# An antibody Fv on the helical face of a DUF1844 protein

Let's begin with the surface the binder covers. It is a largely helical face of a bacterial DUF1844 domain-containing protein, where hydrophobic side chains lie among charged and polar ones, with a loop at one edge. Our binder is an antibody Fv, and we number each chain sequentially from its first residue. All the structures here, and all the changes in binding, come from prediction rather than measurement.

Here is the target: MAKEGKEHFISILLALHTAAMQHMGKIKNPLTGNIQKNLQAAKETIDTLEAIRVRCEGNLDTEEDKFINNLLTELRLNFVQEKEEEEKTEEKVDKPEKEIKEEEPKKESEVKGEKKEEKKNKKRNTKKDNG

And here is the starting design: VH: QVQLQESGPGLVAPSQSLSITCTVSGFSLTTSILNWVRQPPGKGLEWLGMIGPLGEEDYNSALKSRLSISKDNSKSQVFLKMNSLHTDDTARYYCARGLLLIFDYWGQGTTVTVSS VL: DIVLTQSPASLSASVGETVTITCRASGNSYRLLAWYQQKQGKSPQLLVYYGSKLADGVPSRFSGSGSGTQYSLKINSLQPDDFGSYYCQHAFSTHTFGGGTKLEIK

Folding the sequences together gives this model.
């Protein structure tokens, strides 16, 4: 009985984690294809997971408690990173480069000289560059 | 683009210590878990431990007394130290990035041979 | 700690065949189980996570299934590029790899 409920509980936590990561572009969403990031939906999903943690407080075993807190920590750190990147993109778009005369060859907010592969979705939004 | 690269000593004598550095780029150590995994020649993968974005550590319980993982976020480096080496510690050592519990990017690995 | 038992330890098969590799955990993995492919001389690569979700770029002829303590990786219509070693990984509460399954061309 108690163990049967644990499997379903872990399953729903994983579903919420996956959804939040998909909204942040960290995991590809096969149902939506190339849909863009939706940080408001990510925040709502993270807030839902936190509400679950609060409502279950005092009723989780040690493994469940550690697990949901680890999920929330990862999601929150990634969300803050994505919000900061979104703000930098919006800030750069709002600044008129022409006023500065543009001799500034680099906008830095980009990667450095090492060629690497892969970043997940950064190429979509952060590469759209802000010129 | 995400990259990880291990750098280690190659050859180390028994009873001494092993130090390996994982240098990463394309992502921040402040938002990701970094894992260490080894593979003895001709054998399978063995998880050694991890360090989380907030510095939280976890280790393979059979090896915990000999392992230490640390990092320097500003240099984008993660460090593995293993003490009291045996010849059985001969392996290829990998670092890998975790999205929570899955290892989506791996370094090429560095071979460490423990021999006198 | 959780022990993962992969079966078989090695397997020979021909291009075009379908194979199934199994992973049995000594305790519930709660679908926090992943599958990795490692080709000779290369680093492991993620194939399947959370028991059944395909990693980006993995062909649909790979599929993962299972729950609780029993998990499987199925490879339909084997291609030459599929030969190598396969590892399951349990990642709930503790981290453990299975012993591996070597898939060789017959």
């Amino acid at each position: 009985m108690a163990k049967e409920g644990k499997e379903h509980f872990i399953s729903i936590l994983l579903a919420l984690h996956t959804a939040a990561m998909q909204h942040m572009g960290k995991i590809k969403n096969p149902l939506t294809g190339n849909i863009q990031k939706n940080l408001q939906a990510a925040k709502e999903t993270i807030d839902t997971l936190e509400a679950i943690r609060v409502r279950c407080e005092g009723n989780l075993d040690t493994e469940e408690d550690k697990f949901i807190n680890n999920l929330l920590t990862e999601l929150r750190l990634n969300f803050v990173q994505e919000k900061e990147e979104e703000e930098k993109t919006e800030e750069k778009v709002d600044k008129p480069e022409k006023e500065i005369k543009e001799e500034e060859p680099k906008k830095e907010s980009e990667v450095k000289g090492e060629k690497k592969e892969e970043k997940k979705n950064k190429k979509r939004n952060t590469k759209k560059d802000n010129g | 683009q995400v990259q990880l690269q291990e750098s280690g000593p190659g050859l180390v004598a028994p009873s001494q210590s092993l130090s390996i550095t994982c240098t990463v780029s394309g992502f921040s150590l402040t938002t990701s878990i970094l894992n260490w995994v080894r593979q003895p020649p001709g054998k399978g993968l063995e998880w050694l431990g991890m360090i989380g974005p907030l510095g939280e550590e976890d280790y393979n319980s059979a090896l915990k007394s000999r392992l230490s993982i640390s990092k320097d976020n500003s240099k984008s480096q993660v460090f593995l130290k293993m003490n009291s080496l045996h010849t059985d510690d001969t392996a290829r050592y990998y670092c890998a990035r975790g999205l929570l519990l899955i290892f989506d990017y791996w370094g090429q690995g560095t071979t460490v041979t423990v021999s006198s | 700690d959780i022990v993962l038992t992969q079966s078989p330890a090695s397997l020979s098969a021909s291009v075009g065949e379908t194979v199934t590799i199994t992973c049995r955990a000594s305790g519930n993995s709660y679908r926090l189980l992943a599958w990795y492919q490692q080709k000779q001389g290369k680093s492991p690569q993620l194939l399947v996570y959370y028991g059944s979700k395909l990693a980006d770029g993995v062909p649909s002829r790979f599929s993962g299934s299972g729950s609780g303590t029993q998990y499987s990786l199925k490879i339909n219509s084997l291609q030459p590029d599929d030969f190598g070693s396969y590892y399951c990984q349990h990642a709930f509460s503790t981290h453990t790899f299975g012993g591996g399954t070597k898939l060789e061309i017959k």

At the outset, light-chain Y30 lies against the target's K6, E7 and I10, and light-chain L32 meets its L14 and F67. Heavy-chain L100 sits against the target's H17 and L71, while heavy-chain T31, P53 and L54 gather around its L77. We compare each mutant with the current lead, the best design so far, beginning with this one.

## Heavy-chain L99E with light-chain F92Y

The predicted effect of heavy-chain L99E with light-chain F92Y is to reduce binding relative to the current lead, so we keep the starting design.

Light-chain Y92 retains the phenylalanine's contacts with the target's K6, I10, E63 and F67, and adds a hydrogen bond to K6. But in CDR-H3, heavy-chain L99, which only grazed the target, becomes a negative charge close to the target's E74. The pose shifts, and heavy-chain L100 loses its backbone hydrogen bond to E74. Repulsion is the likely culprit, though we cannot separate the two swaps.

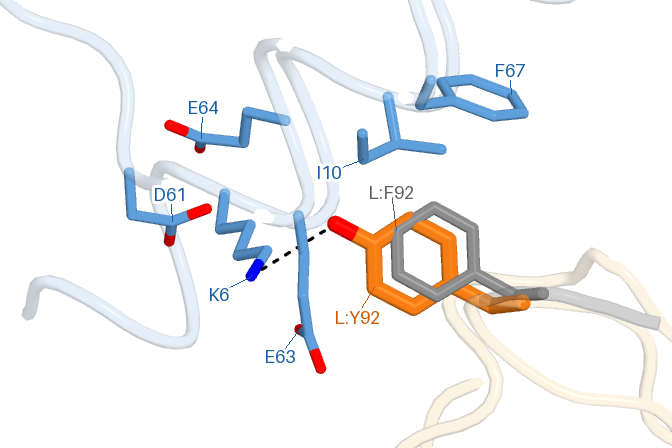
Light-chain F92Y near the target's K6, I10, E63 and F67, with the old side chain in gray, the new one in orange and target residues in blue. Only one of the repeated predictions is pictured each time, with dashes for its possible hydrogen bonds; the text goes by what most predictions agree on, which may be fewer bonds.

## Heavy-chain P53M with light-chain Y30W/K53H

Carrying heavy-chain P53M and light-chain Y30W/K53H, the binder is predicted to be severely impaired in binding next to the current lead, which stays.

Heavy-chain P53 rested on the target's L77, light-chain Y30 covered its K6, E7 and I10, and light-chain K53 had no lasting contact. The mutant has no reliable pose, so we have no new contacts to read. Losing proline may loosen CDR-H2, or tryptophan may fit poorly in CDR-L1, but these are guesses.

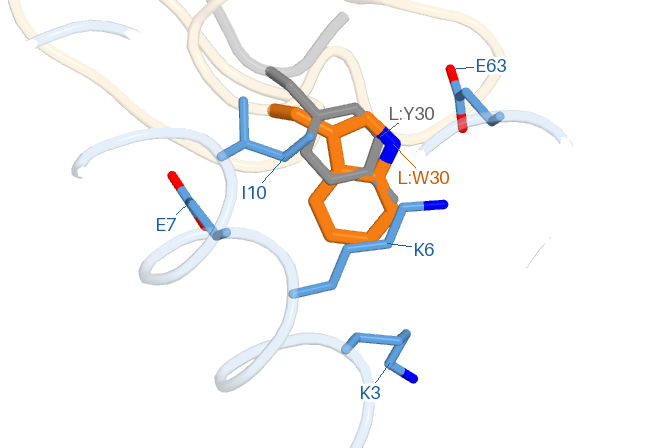
Light-chain Y30W with the target's K6, E7 and I10.

## Heavy-chain G98Y with light-chain L32N

Taken on its own, the mutant with heavy-chain G98Y and light-chain L32N is expected to bind far less tightly than the current lead. Neither swap is kept.

Again the complex cannot be placed with confidence. Light-chain L32 lay against the target's L14 and F67, hydrophobic partners that offer little to a polar asparagine. Heavy-chain G98 only skimmed the target's E74, and a tyrosine there might crowd CDR-H3. Either change could be responsible.

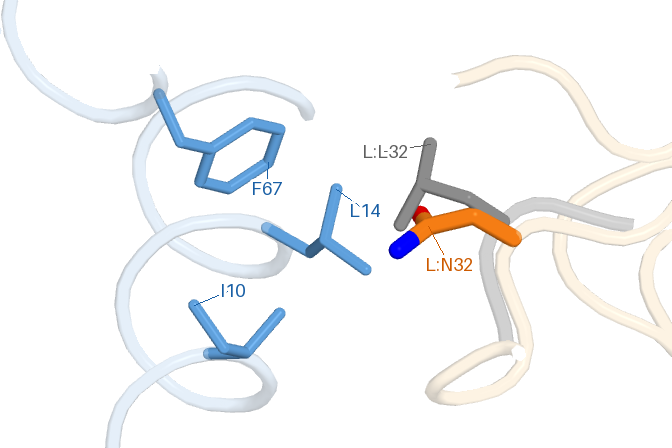
Light-chain L32N, laid onto the earlier design's pose, beside the target's I10, L14 and F67.

## Heavy-chain L101F with light-chain F92W

With heavy-chain L101F and light-chain F92W, the modelled bond with the target is stronger than in the current lead. This mutant takes over, and both swaps go forward.

Heavy-chain L101 hardly reached the target's F67, whereas phenylalanine settles against both F67 and N70. In CDR-L3, light-chain W92 keeps the contacts with the target's K6, I10, E63 and F67 and adds a hydrogen bond to E63. Notice that tryptophan offers a broad ring and an NH donor together, a good match for a hydrophobic patch with an acidic rim. The pose shifts and heavy-chain L100 leaves the target's H17, but fuller coverage around F67 plausibly outweighs that. The credit belongs to the pair.

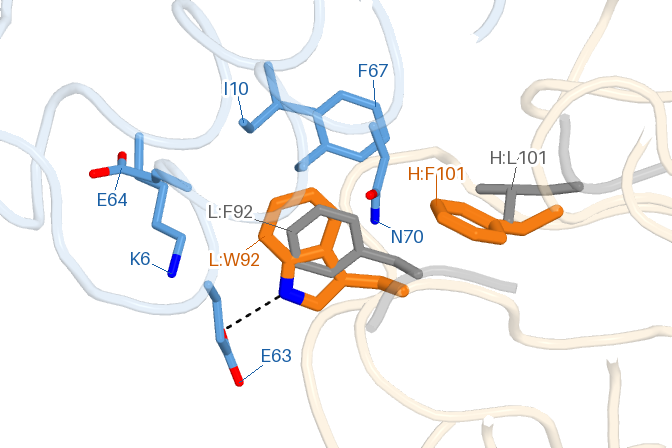
Light-chain F92W and heavy-chain L101F with the target's K6, I10, E63, F67 and N70.

## Heavy-chain I33S with light-chain R31K/Y49F

The binder with heavy-chain I33S and light-chain R31K/Y49F is predicted to outbind the current lead. It becomes our new lead, with all three swaps.

Light-chain Y49, a framework residue, only brushed I27 in the target's loop. Phenylalanine, lacking the hydroxyl, makes a proper hydrophobic contact there. Meanwhile, light-chain K31 gives up the arginine's hydrogen bond to the target's S11, light-chain S93 loses hold of the target's E63, and heavy-chain 33 has no steady contact either way. The I27 contact is the visible gain, but with these losses beside it, the contacts only partly explain the result.

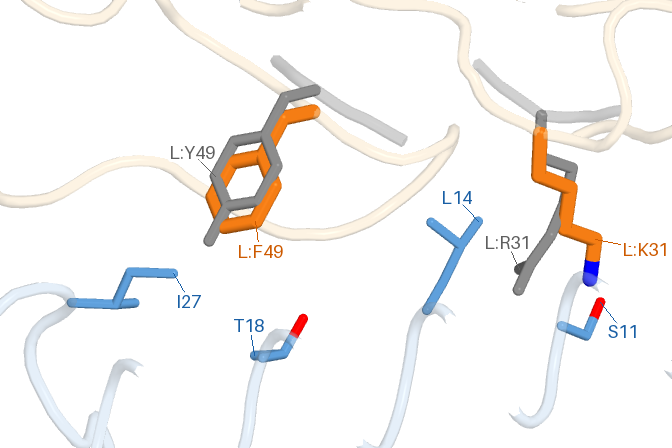
Light-chain R31K/Y49F with the target's S11, L14, T18 and I27.

## Light-chain Y30L/T94S

What light-chain Y30L/T94S does to predicted binding is lower it relative to the current lead, and we set it aside.

Light-chain L30 still touches the target's K6, E7 and I10, and light-chain 94 makes no steady contact before or after. Yet the pose moves. Light-chain W92 leaves the target's I10 for K66 and N70, and light-chain K31 replaces light-chain N28 in nestling against the target's E7. Perhaps the broad tyrosine ring sets the position of the light chain in a way leucine cannot.

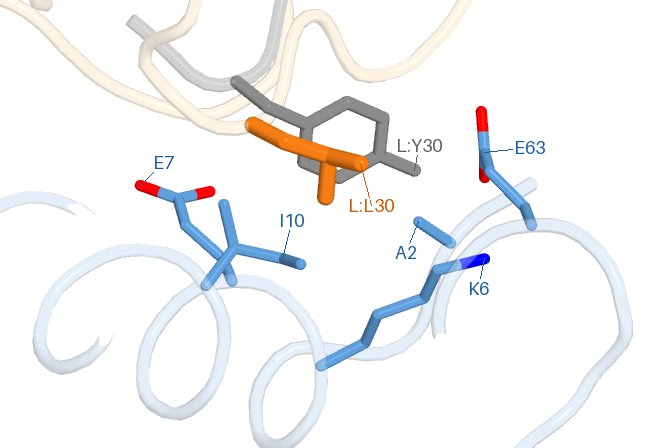
Light-chain Y30L beside the target's K6, E7 and I10.

## Heavy-chain L100E/F103R with light-chain Y30K

Carrying heavy-chain L100E/F103R and light-chain Y30K, the binder is computed to bind far more weakly than the current lead. The lead is unchanged.

In the lead, heavy-chain L100 nestles among the target's H17, F67 and L71. Glutamate keeps the backbone hydrogen bond to the target's E74, but loses that packing and brings like charges together. Light-chain K30 retains the target's K6 and I10 and loses E7, despite its opposite charge. The pose shifts, and heavy-chain L99 comes off the target's I27. Heavy-chain 103 has no steady target contact, though a charge there could disturb the Fv itself. The acid beside E74 is a strong suspect, but it has company.

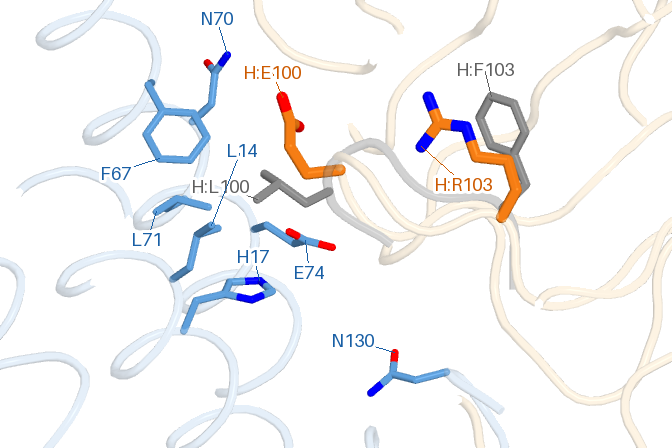
Heavy-chain L100E/F103R with the target's H17, F67, L71 and E74.

## Light-chain Y30L/A91L

The light-chain Y30L/A91L mutant, by prediction, holds the target less tightly than the current lead, so we leave it behind.

This time light-chain L30 keeps the target's K6 and E7 but loses I10, which light-chain L32 picks up. Light-chain 91 stays off the target. In the shifted pose, light-chain N28 loses its hydrogen bond to the target's E7, and heavy-chain F101 leaves the target's F67. The missing ring may again matter, although extra bulk at light-chain 91 could contribute.

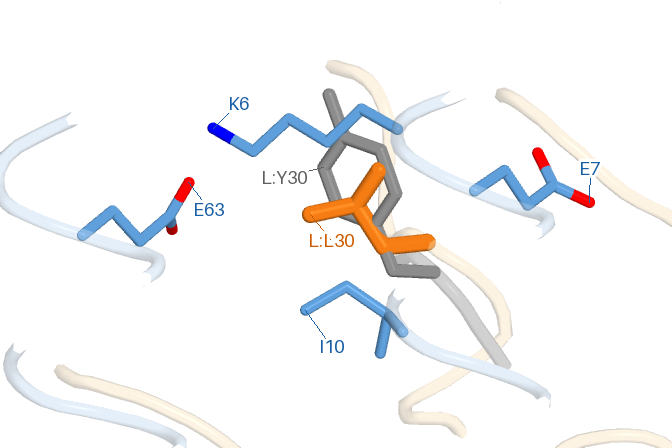
Light-chain Y30L with the target's K6, E7, I10 and E63.

## Heavy-chain D58S with light-chain L32G/Y50W

With heavy-chain D58S and light-chain L32G/Y50W, the predicted bond with the target is much weaker than in the current lead. None of these goes forward.

No dependable pose emerges, so we reason from the lead. Glycine removes the light-chain leucine that met the target's L14 and F67. Light-chain Y50 leaned on L14 and hydrogen-bonded to the target's H17, a geometry that tryptophan may not reproduce. Heavy-chain D58 had no steady contact. Both mutants that replace light-chain L32 fare very poorly, which suggests it matters, though neither isolates it.

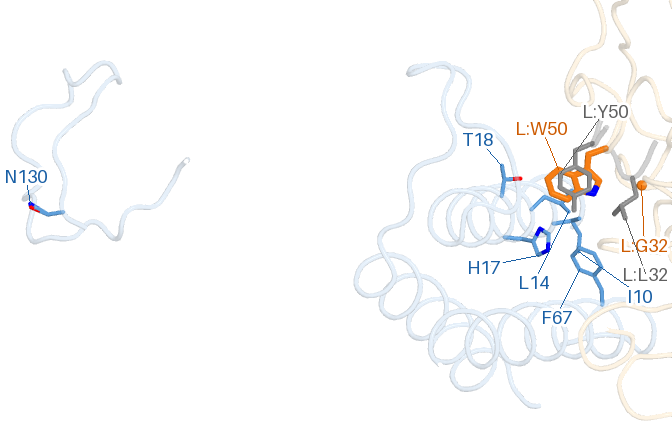
Light-chain L32G/Y50W with the target's L14, H17 and F67.

## Light-chain Y30L/F49Y

The binder with light-chain Y30L/F49Y is expected to underperform the current lead, which we retain.

Light-chain L30 again holds the target's K6 and E7 without I10. Restoring tyrosine at light-chain 49 reduces the contact with the target's I27 to a graze. The pose shifts, heavy-chain L100 loses the target's F67, and light-chain K53 loses its T18. Y30L has now come with three different partners, always with a moved pose and weaker predicted binding. That points toward the tyrosine, and it means we cannot read this as a clean test of light-chain 49.

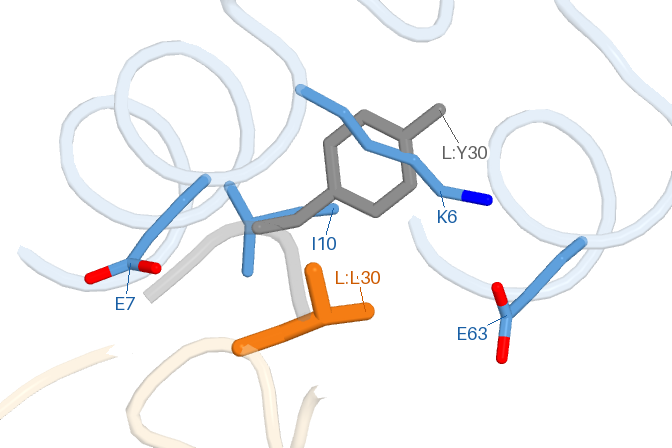
Light-chain Y30L next to the target's K6, E7 and I10.

## Heavy-chain S28G/F101M

Heavy-chain S28G/F101M does essentially nothing to predicted binding relative to the current lead, and the lead stays.

Heavy-chain 28 just skims the target's Q81 as either serine or glycine. More interestingly, heavy-chain M101 loses the phenylalanine's contact with the target's F67 at no evident cost. So that ring seems dispensable here. It hints that light-chain W92 mattered more in the earlier pair, although the background has since changed.

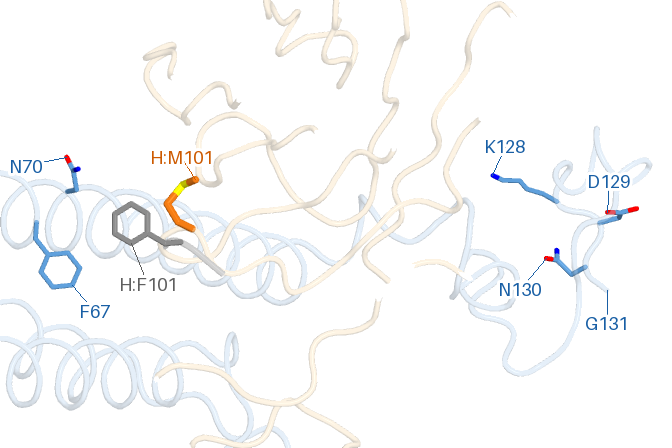
Heavy-chain F101M with the target's F67 and N70.

## Heavy-chain T31I/L100V

Carrying heavy-chain T31I/L100V, the binder is about unchanged in modelled binding, so we stay with the current lead.

Heavy-chain I31 keeps the target's L77 but loses the threonine's contacts with N78 and Q81, including a backbone hydrogen bond to N78. Heavy-chain V100 gives up the target's F67, retains H17 and L71, and lies against E74 with the backbone hydrogen bond intact. Light-chain S93 also regains its hydrogen bond to the target's E63. Gains and losses may cancel, and a smaller hydrophobic side chain appears tolerable at heavy-chain 100.

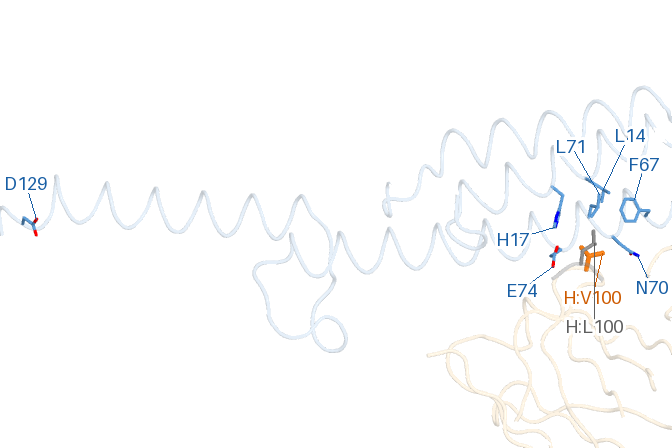
Heavy-chain L100V among the target's H17, F67, L71 and E74.

## Heavy-chain L54D with light-chain N28G/Y50A

Taken as a whole, the mutant with heavy-chain L54D and light-chain N28G/Y50A is predicted to bind less tightly than the current lead. We do not keep it.

Heavy-chain 54 trades the target's L77 for T73, and as the pose shifts, heavy-chain T31 loses L77 too. An aspartate is a poor partner for leucine. Light-chain G28 cannot make the asparagine's hydrogen bond to the target's E7, and light-chain A50 falls short of its L14 and H17. With losses spread across the interface, we cannot divide the blame.

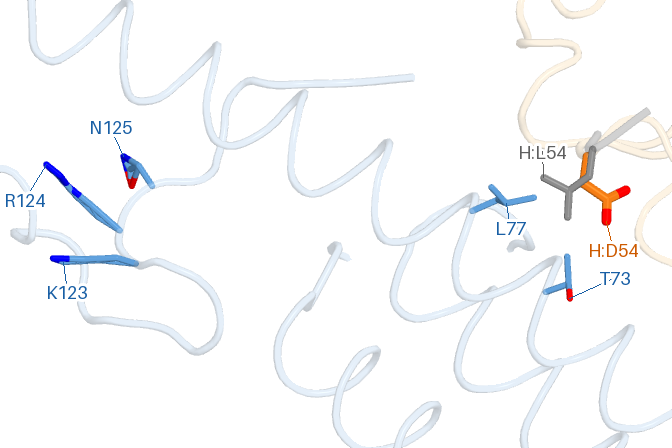
Heavy-chain L54D beside the target's T73 and L77.

## Heavy-chain S33M with light-chain Y50V

With heavy-chain S33M and light-chain Y50V, the computed bond with the target is weaker than in the current lead, which remains in place.

Heavy-chain 33 still makes no steady contact. Light-chain V50 only grazes the target's L14 and has no hydroxyl to offer its H17. That is the simpler explanation, since tyrosine supplies both reach and a hydrogen bond, although an indirect effect of the methionine remains possible.

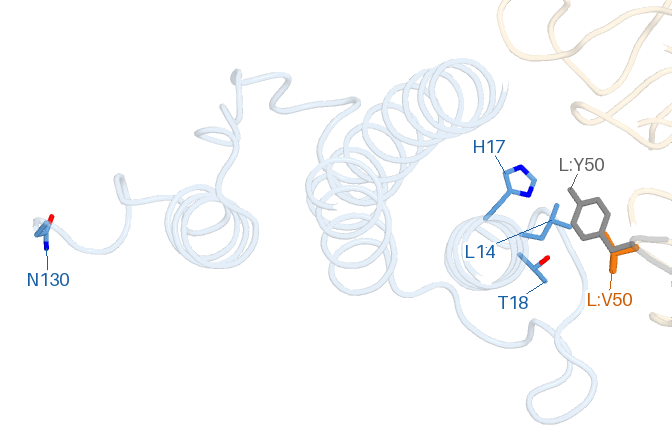
Light-chain Y50V with the target's L14, H17 and T18.

## Heavy-chain E57A/D58T

The binder with heavy-chain E57A/D58T is predicted to fall far short of the current lead, and both swaps are dropped.

Neither CDR-H2 position has a steady target contact, before or after. Still, the pose shifts and light-chain W92 loses its hydrogen bond to the target's E63. The contacts do not explain so large a drop. Loop shape or the removal of two negative charges might be involved.

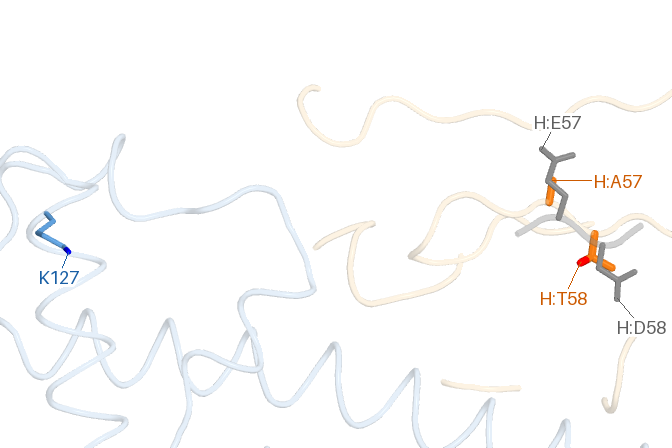
Heavy-chain E57A/D58T with the target's K127.

## What this target wants from a binder

Our best design carries heavy-chain I33S/L101F and light-chain R31K/Y49F/F92W. It is predicted to bind far better than the start, with a confidently modelled interface.

Here is its sequence: VH: QVQLQESGPGLVAPSQSLSITCTVSGFSLTTSSLNWVRQPPGKGLEWLGMIGPLGEEDYNSALKSRLSISKDNSKSQVFLKMNSLHTDDTARYYCARGLLFIFDYWGQGTTVTVSS VL: DIVLTQSPASLSASVGETVTITCRASGNSYKLLAWYQQKQGKSPQLLVFYGSKLADGVPSRFSGSGSGTQYSLKINSLQPDDFGSYYCQHAWSTHTFGGGTKLEIK

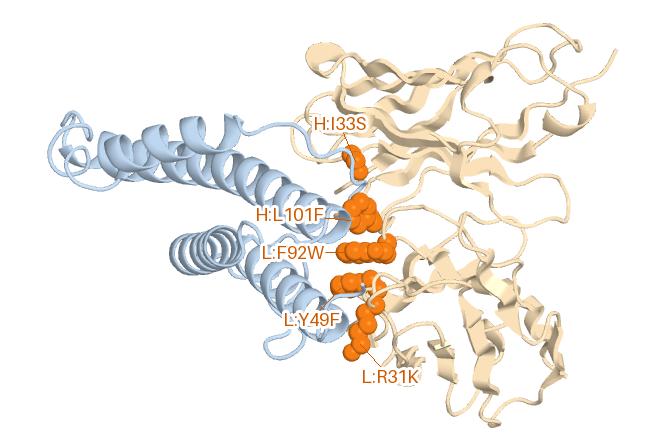
The whole final complex, with the target in pale blue, the binder in pale orange and the side chains that differ from the start as orange spheres.

Remembering that every swap came with others, we can say that the predictions favor hydrophobic cover across the target's I10, L14 and F67, with hydrogen bonds around it. In the light chain, that means tyrosine at 30 over the target's K6, E7 and I10, leucine at 32 against L14 and F67, and tryptophan at 92 spanning I10 and F67 while bonding to E63. Light-chain Y50 links the target's L14 and H17, light-chain N28 bonds to its E7, and light-chain F49 meets its I27.

In the heavy chain, the predictions favor uncharged, hydrophobic side chains at 99 and 100, with the backbone of 100 bonded to the target's E74. They also favor keeping heavy-chain P53 and L54 against the target's L77. There appears to be some freedom at heavy-chain 28, 31 and 101, and room for valine at 100.

They argue against acids near the target's E74, small or polar replacements for light-chain L32, and giving up the tyrosines at light-chain 30 and 50. Finally, they favor leaving heavy-chain E57 and D58 alone, since even residues without a steady target contact can matter to predicted binding.